A binder for this site has to satisfy two kinds of chemistry at once. The helices and strands that form it carry aromatic and aliphatic side chains, which are favorable to bury, alongside charged and polar ones, which are costly to strip of water unless they receive a partner. The target is a YCII-related domain-containing protein from Actinomycetes, possibly a single domain of it, and the binder is a nanobody of 117 residues. All structures and binding effects described here come from computation, and none has been measured.

Target sequence: MKYLILIQSNPQSLAVWETLTEQQRTDFGLGHLRLTEEMRETGVLVASEGLGDPALATQVSVRDGETITSDGPFAEVKEHLAGFYLIDVADLGEAVAWAAKTPDAAYTRVEVRPVLDMSGWEF

Starting nanobody: EVQLVESGGGLVQTGGSLRLSCTASGSISIFYIIGWYRQVPGTQYELVAGINSEGTITYEDSVKGRFTISRDNAKNTLYLQMNSLKPEDTGMYYCAGFGKGGPFASWGQGTQVTVSS

Predicted starting complex, target first:
Amino acid sequence: MKYLILIQSNPQSLAVWETLTEQQRTDFGLGHLRLTEEMRETGVLVASEGLGDPALATQVSVRDGETITSDGPFAEVKEHLAGFYLIDVADLGEAVAWAAKTPDAAYTRVEVRPVLDMSGWEF
Amino acid sequence: EVQLVESGGGLVQTGGSLRLSCTASGSISIFYIIGWYRQVPGTQYELVAGINSEGTITYEDSVKGRFTISRDNAKNTLYLQMNSLKPEDTGMYYCAGFGKGGPFASWGQGTQVTVSS
């Protein structure tokens, strides 16, 4: 079964980040690199990515067949995806165990969300 | 997405030099820290040298004075000049970077450095 481990950026997580020493920030990044490698070696990693700062985002919409762009994230949204792990594990308990190993889970929190199982559907 | 590709590894004798290159498919300035990491088989990954977004450079103690990290933002390339190489420097060298307060951003496939006696 596939699960997403969602790492969010929000006012609380940014405030925690500002309290960290440079060594703690480096260890935070190394923790993610080590976790990614462990997931690969165990065979549970489907995909993972870190995302750039929300200020780098481009909003995209289509109006009357024209693509319209605007710089930055949605102004009304304060919760932004910072990164994710997509894993294939036996159940939610295994997914939670992997999520607990993220550096983010130690400082703030992360979200585990099941991916909809579409494998039996004909398209 | 930003992809990182390492090159410049190889076999050298003790006391030799190598220059590693890491070329990115996009701007390397999007990372809070970008740097060189290594793994000696059976050990944890360790930061060898890194540059943060403020330009602060960090070296692992055993490489200080022997290794020099640099970057060329116009070419989206990170370099590691490795001088006075020792057998203990043998390992797989990765270019990697990560965002502020976020998970792993990008990790290359690595380049092997082997230092013979």
């Amino acid at each position: 079964m596939k699960y997403l481990i969602l790492i969010q950026s929000n006012p609380q997580s940014l405030a925690v980040w500002e309290t960290l020493t440079e060594q703690q920030r480096t260890d935070f990044g190394l923790g993610h690199l080590r976790l990614t490698e462990e997931m690969r070696e165990t065979g549970v990693l489907v995909a993972s990515e870190g995302l750039g700062d929300p200020a780098l985002a481009t909003q995209v919409s289509v109006r009357d067949g024209e693509t319209i762009t605007s710089d930055g994230p949605f102004a009304e949204v304060k919760e932004h995806l910072a990164g994710f792990y997509l894993i294939d594990v036996a159940d939610l308990g295994e997914a939670v165990a992997w999520a607990a190993k993220t550096p983010d889970a130690a400082y703030t929190r992360v979200e585990v969300r099941p991916v909809l199982d579409m494998s039996g559907w004909e398209f | 997405e930003v992809q990182l590709v390492e090159s410049g590894g190889g076999l050298v004798q003790t006391g030799g030099s190598l220059r590693l290159s890491c070329t990115a498919s996009g701007s390397i300035s999007i990372f809070y820290i970008i740097g060189w990491y290594r793994q000696v088989p059976g050990t944890q990954y360790e930061l060898v040298a890194g540059i943060n977004s403020e330009g602060t450079i960090t070296y692992e103690d055993s490489v200080k004075g022997r290794f020099t990290i640099s970057r060329d933002n116009a070419k989206n390339t990170l370099y590691l000049q490795m001088n006075s190489l020792k057998p203990e420097d043998t390992g797989m060298y990765y270019c990697a970077g990560f965002g502020k307060g976020g998970p792993f951003a990008s990790w290359g496939q690595g380049t092997q450095v082997t230092v013979s006696s």

Residues are numbered sequentially along each chain, with no antibody numbering scheme, and mutations are always in the binder. Each mutant is built on the best design so far and compared with it. The starting nanobody has no reliable modelled position on the target, so its residues have no known contacts.

## Mutant 1: charges and a branched side chain

Y32K/G101I/F104D replaces aromatic rings in CDR1 and CDR3 with charges and gives a CDR3 glycine a branched side chain. Predicted affinity falls. The mutant's placement is also uncertain, so contacts cannot explain the loss, and the starting design stays.

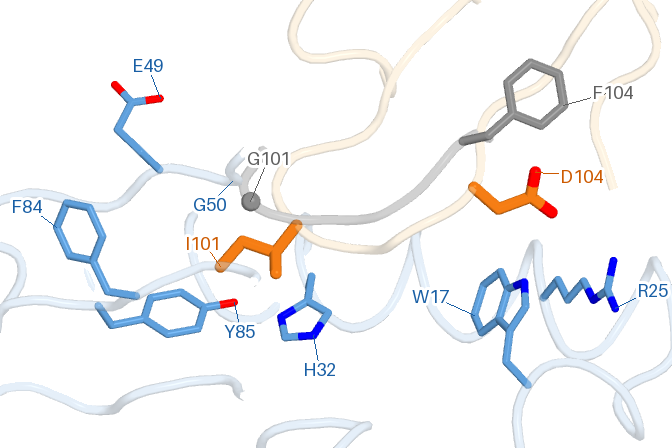
G101I and F104D near target Trp17, His32 and Tyr85, with the old binder laid onto the new pose, old side chains in gray, new ones in orange and target residues in blue. Only one of the repeated predictions is pictured each time, with dashes for its possible hydrogen bonds; the discussion ignores those that don't recur across predictions.

## Mutant 2: an amide at 102

G102N puts a polar side chain on another CDR3 glycine, and predicted affinity drops. No dependable pose emerges. Glycine can adopt backbone angles that other residues find costly, so the loop may have lost a useful shape.

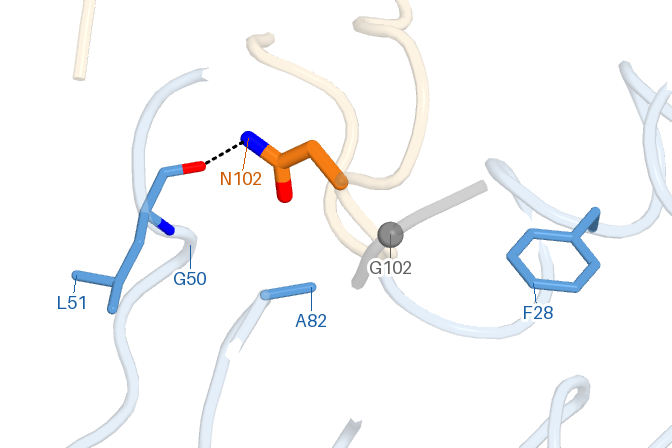
G102N with target Phe28, Gly50, Leu51 and Ala82.

## Mutant 3: the CDR3 glycines

Y32L/G99A/G101T/G102F trades the CDR1 tyrosine for leucine and adds side chains to three CDR3 glycines. The result is a fall in predicted affinity, again without a settled pose. Lost flexibility is one possible cause, but the four mutations cannot be separated.

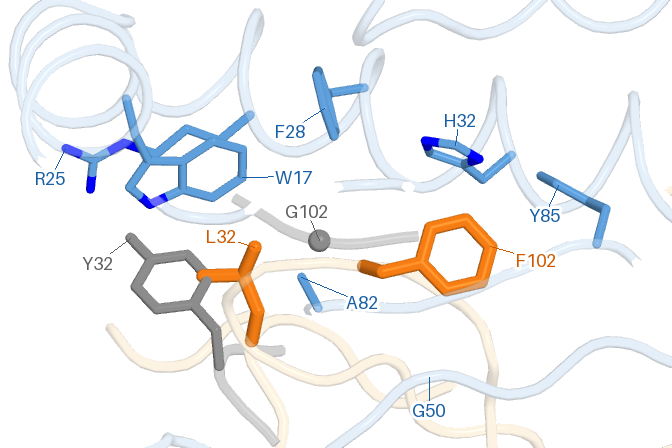
G102F and Y32L with target Trp17, Phe28, His32 and Tyr85.

## Mutant 4: an amide at 104

F104N swaps a large nonpolar ring in CDR3 for a small amide. Predicted affinity holds about level, and the starting design is kept. The ring apparently contributes little in this poorly positioned binder.

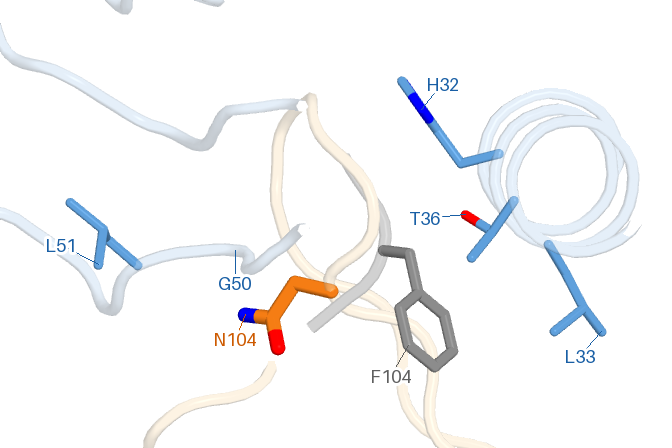
F104N with target His32, Leu33 and Thr36.

## Mutant 5: larger CDR3 side chains

K100R/G102M/A105F keeps the positive charge at binder position 100 and adds hydrophobic bulk further along the loop. Predicted affinity hardly moves, and the mutations are dropped. The pose remains unresolved. Losing Gly102 evidently need not bring a net penalty, although the other mutations could be masking one.

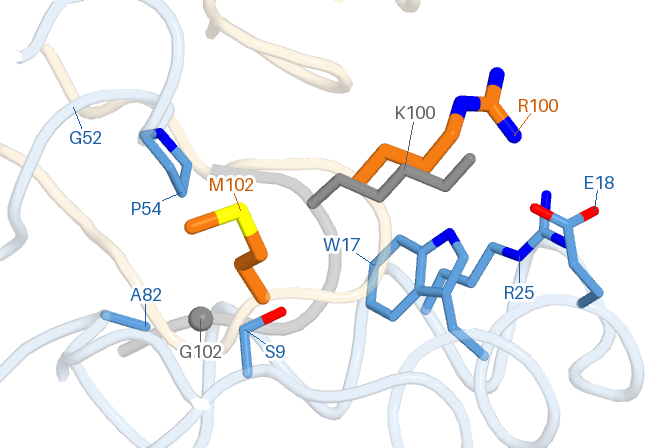
G102M and K100R with target Trp17, Glu18 and Ala82.

## Mutant 6: arginine for proline

P103R replaces the rigid proline of CDR3 with a long, positively charged side chain. There is no real change in predicted affinity, and the starting design remains. With neither version clearly placed, this says little about what proline could do in a formed interface.

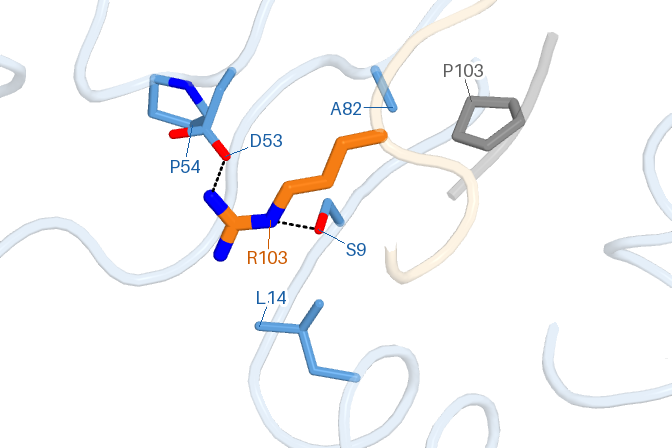
P103R near target Leu14, Asp53 and Pro54, with the old binder laid onto the new pose.

## Mutant 7: rearranging tyrosines

Y32T/F98Y/P103Y removes a tyrosine from CDR1 and introduces two into CDR3. Predicted affinity declines. Tyrosine can both bury surface and donate a hydrogen bond, but no trustworthy pose shows either happening here.

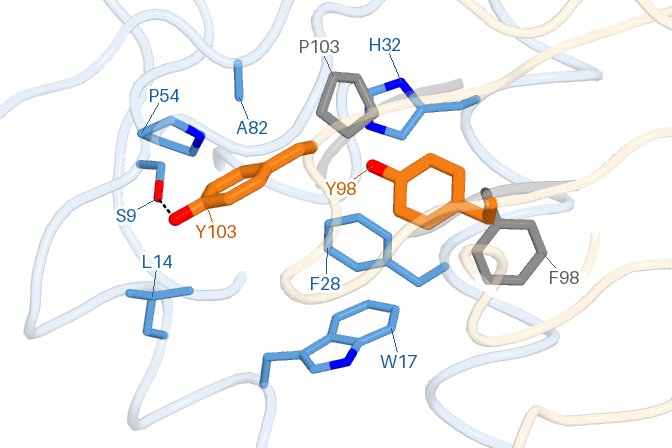
P103Y and F98Y near target Trp17, Phe28 and His32, with the old binder laid onto the new pose.

## Mutant 8: aliphatic side chains

Y32I/F98L/P103L puts aliphatic side chains at the same three binder positions. Predicted affinity falls with this set too, and the placement stays uncertain. One of the original residues may matter, though neither mutant identifies which.

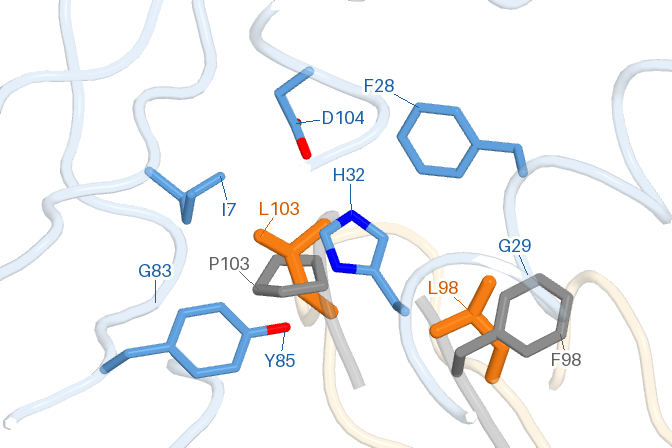
P103L and F98L with target Phe28, Gly29, His32 and Tyr85.

## Mutant 9: conservative substitutions

I33V/A96V/K100R/F104Y makes one mild change in CDR1 and three in CDR3, each to a chemically similar residue. Together they lower predicted affinity. There are no reliable contacts to account for the result.

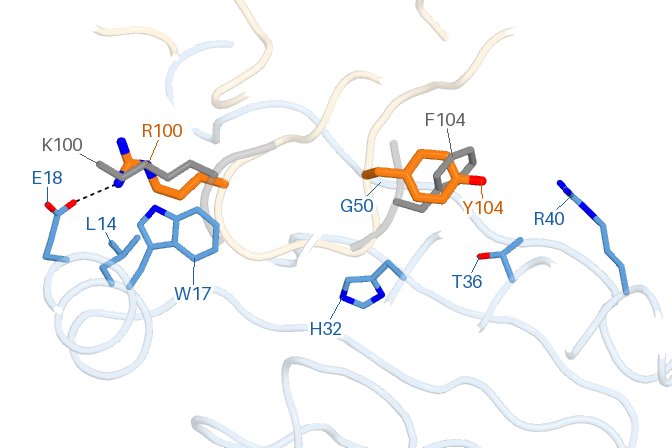
F104Y and K100R with target Trp17, Glu18 and His32.

## Mutant 10: rings and an amide

I30F/F98L/P103N/F104Y adds a ring to CDR1, removes one from CDR3, and makes two other CDR3 positions more polar. Predicted affinity goes down. The binder still finds no definite position, so the cause is unclear.

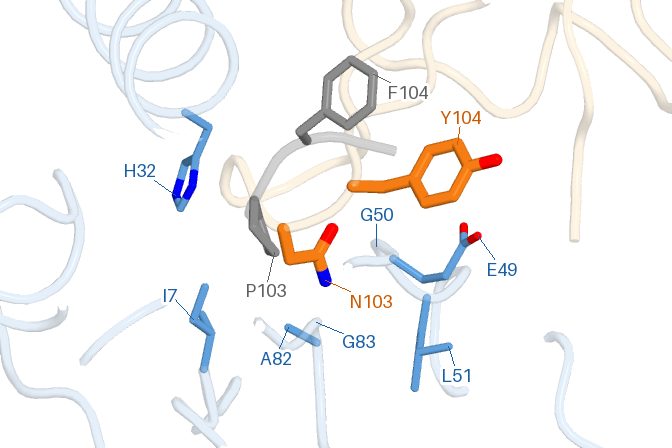
P103N and F104Y with target Ile7, His32 and Glu49.

## Mutant 11: serine at 102

G102S adds only a small hydroxyl-bearing side chain to CDR3. Predicted affinity falls, with the pose still in doubt. Both single mutations of Gly102 have now lost ground, which suggests that glycine suits this position better than a polar residue, even a small one.

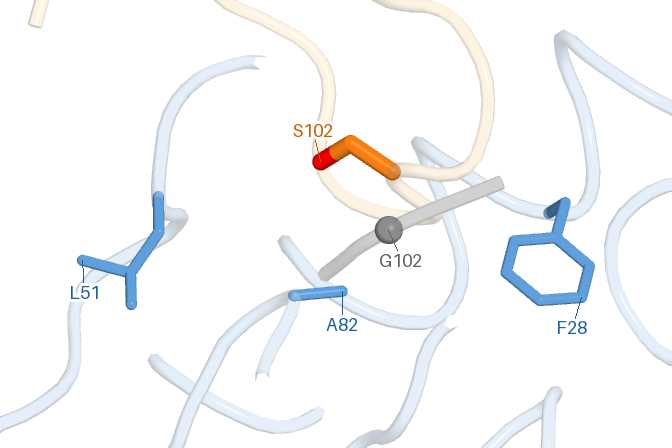
G102S with target Phe28, Leu51 and Ala82.

## Mutant 12: a ring in CDR2

N52F exchanges a CDR2 amide for a hydrophobic ring. Predicted affinity is essentially unchanged, and no clear pose appears. Extra nonpolar surface here seems insufficient to position the binder, and the starting design is retained.

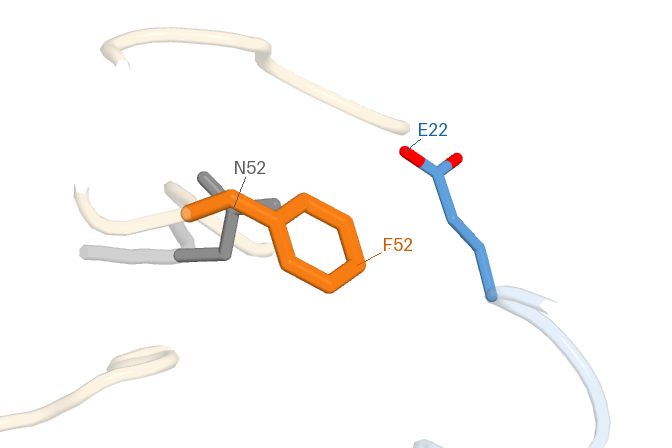
N52F with target Glu22.

## Mutant 13: bulk in CDR3

Y32I/F98Y/G101W/G102L combines changes at two aromatic positions with tryptophan and leucine in place of neighboring glycines. Predicted affinity decreases. Without a credible pose, and with Gly102 changed as well, tryptophan at 101 cannot be judged separately.

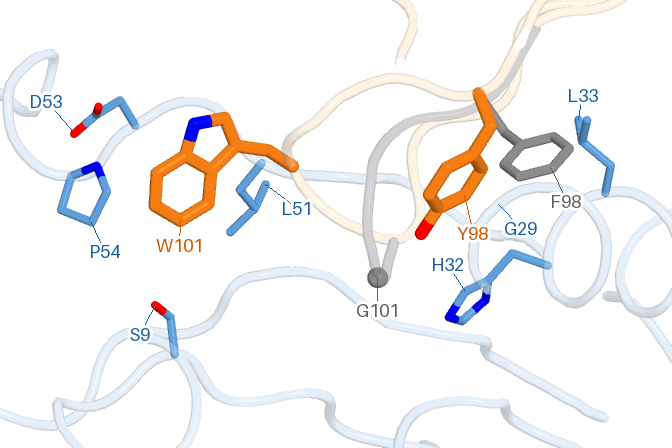
G101W and F98Y near target Gly29, His32 and Leu33, with the old binder laid onto the new pose.

## Mutant 14: opposite charges

Y32R/G101D/F104Y/A105V puts a positive charge in CDR1 and a negative one in CDR3, along with two small enlargements. A drop in predicted affinity follows. The uncertain placement offers no explanation, and the starting nanobody remains the best design so far.

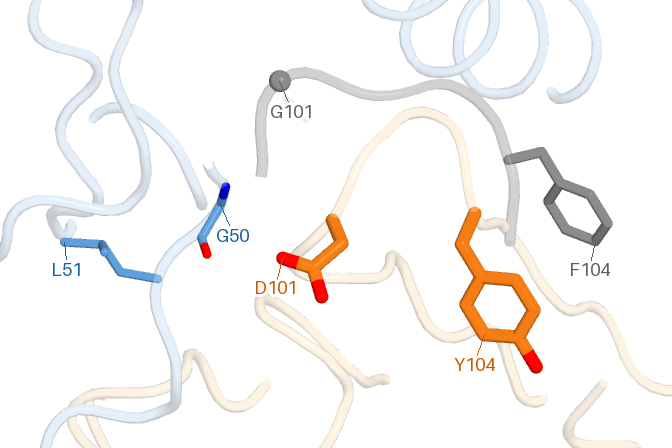
F104Y and G101D near target Gly50 and Leu51, with the old binder laid onto the new pose.

## Mutant 15: phenylalanine at 101

G101F adds a nonpolar ring to a CDR3 glycine that has no known contacts. Predicted affinity rises, and this becomes the best design so far.

The binder now has a well-defined modelled pose, in which Phe101 rests against target Ser13, Leu14 and Trp17. Because the mutation comes alone, it earns the credit. A flat hydrophobic ring suits the leucine and tryptophan, and burying it there probably anchors the loop. Isoleucine, threonine, tryptophan and aspartate at 101 all appeared in mutants that lost ground, but always with other mutations, so phenylalanine is not shown to be the only option.

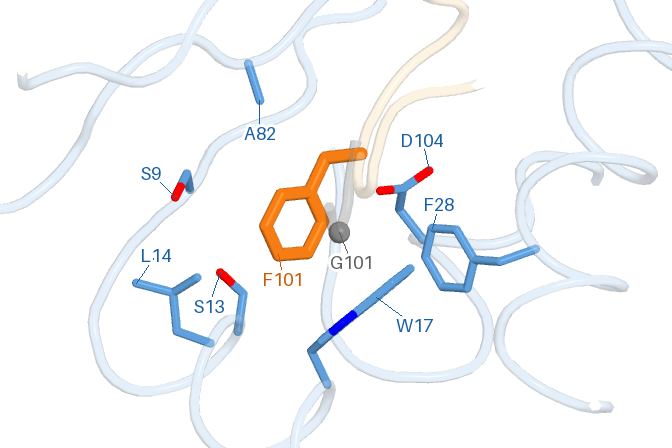
G101F with target Ser13, Leu14, Trp17 and Phe28.

## Mutant 16: CDR2 and a hydroxyl at 101

E54G/I57L/T58N/F101Y alters three CDR2 residues and adds a hydroxyl to the ring at 101. Binder Glu54 and Ile57 have no consistent contact with the target, Thr58 grazes target Gln23, and Phe101 lies against target Ser13, Leu14 and Trp17.

Predicted affinity falls, and the defined pose is lost. The hydroxyl is a plausible cause, since it could crowd the site or be buried without a partner, but the CDR2 mutations may also contribute. The design carrying G101F alone is kept.

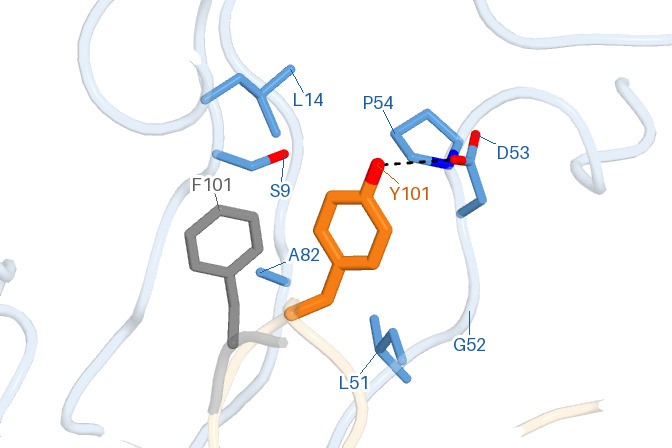
F101Y with target Ser9, Leu14, Pro54 and Ala82.

## Mutant 17: asparagines and a glycine

I33N/S53N/T58N/F104G changes all three CDRs. Beforehand, binder Ile33 sits against target Thr26, Ser53 makes no lasting contact, Thr58 brushes target Gln23, and Phe104 leans on target Gly50.

Predicted affinity rises sharply, and all four mutations are carried forward.

The new residues themselves touch little. Asn33 lightly meets target Arg25 and Thr26, Asn58 skims target Glu22, Gln23 and Thr26, Gly104 only grazes target Gly50, and Asn53 has no regular partner. The firmer gains lie elsewhere: binder Tyr32 now packs against target Glu22, and framework Tyr37 and Tyr45 against target Leu33. Removing bulk at 33 and 104 may let the nanobody settle more favorably on the helix, although no mutation is isolated. F104N alone was neutral in the starting design, and T58N also appeared in mutant 16, so neither shrinking residue 104 nor adding Asn58 guarantees a predicted gain.

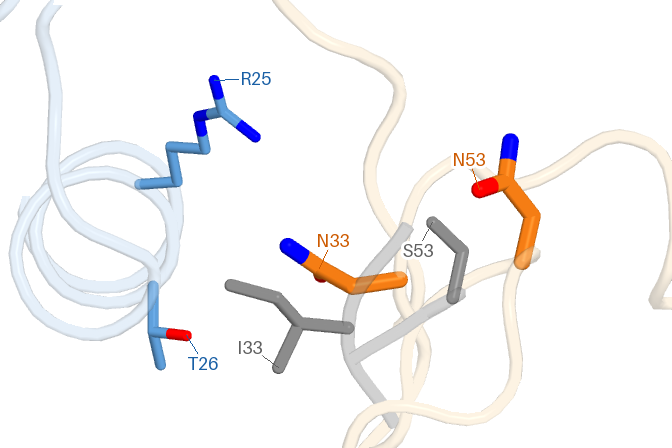
I33N and S53N with target Arg25 and Thr26.

## Mutant 18: two charges and a ring

Y32D/N52R/A105F again changes each CDR. Binder Tyr32 lies against target Trp17, Glu22 and Arg25 and hydrogen bonds to the latter two. Asn52 touches and hydrogen bonds to target Glu22, while Ala105 has no persistent contact.

Predicted affinity rises, and the mutations are kept.

Asp32 hydrogen bonds to target Trp17, whose ring NH suits a carboxylate. Arg52 forms a salt bridge with target Glu18 and lies along target Arg25, accepting a like charge nearby. Phe105 covers target His32, Leu33 and Thr36. Binder Asn58 now packs against target Glu22 and hydrogen bonds to it, replacing the partners that glutamate lost. The framework contacts shift too: Tyr45 gains target Leu30 but loses a backbone hydrogen bond to target Arg34, Gln44 leaves that arginine, and Tyr37 leaves target Leu33.

The salt bridge and newly buried ring probably outweigh these losses, but the credit belongs to the set. A105F was also part of the neutral mutant 5, so any benefit may depend on a loop that is already anchored.

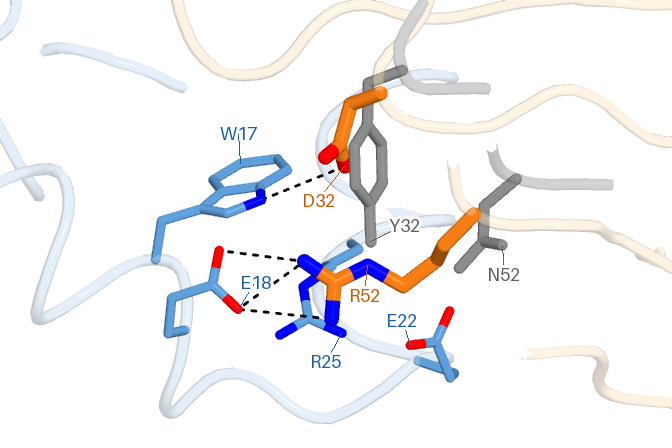
Y32D and N52R with target Trp17, Glu18, Glu22 and Arg25.

## What the target wants from a binder

Mutant 18 is the best design overall. It carries Y32D/I33N/N52R/S53N/T58N/G101F/F104G/A105F and has a confidently modelled interface, with predicted affinity far above that of the start.

Final nanobody: EVQLVESGGGLVQTGGSLRLSCTASGSISIFDNIGWYRQVPGTQYELVAGIRNEGTINYEDSVKGRFTISRDNAKNTLYLQMNSLKPEDTGMYYCAGFGKFGPGFSWGQGTQVTVSS

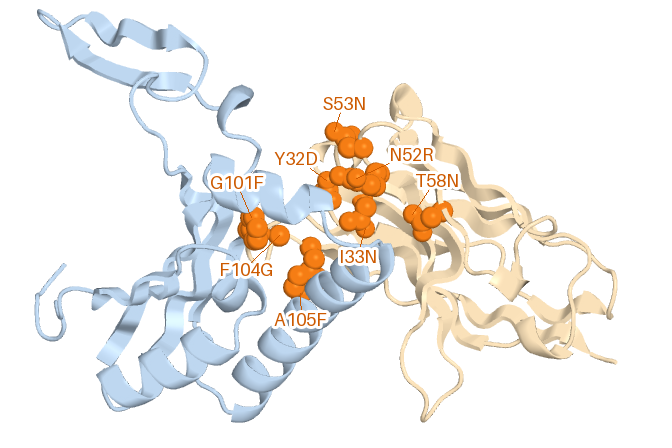
The final complex, with the target in pale blue, the binder in pale orange and side chains that differ from the start as orange spheres.

The predictions favor a largely nonpolar CDR3 at the center of the interface. The best-supported choice is phenylalanine at binder position 101, which in the final model nestles among target Ser13, Leu14, Trp17, Phe28, Asp104, Tyr107 and Thr108. Next to it, the backbone of Gly102 hydrogen bonds to target His32 and Asp104, and Pro103 fits against target His32 and the strand residues Ser48, Glu49, Gly83, Phe84 and Tyr85. Binder aromatics cover the adjoining helix: Phe98 at target Gly29, Phe105 at His32, Leu33 and Thr36, and framework Tyr45 and Trp107 at Leu30, with Trp107 also reaching Leu33.

Around this center, the predictions favor matched polar groups. Binder Lys100 and Arg52 supply positive charge for target Glu18, with Lys100 also lying against Trp17. Asp32 offers that tryptophan a hydrogen-bond acceptor, and Asn58 offers target Glu22 a donor. Less bulk at binder positions 33 and 104 also appears favorable, though only as part of a combination.

The predictions argue against polar replacements for Gly102 and, less certainly, against a hydroxyl on the ring at 101. They also give no support to adding hydrophobic bulk indiscriminately, since the rings that accompany predicted gains are those that meet nonpolar target side chains.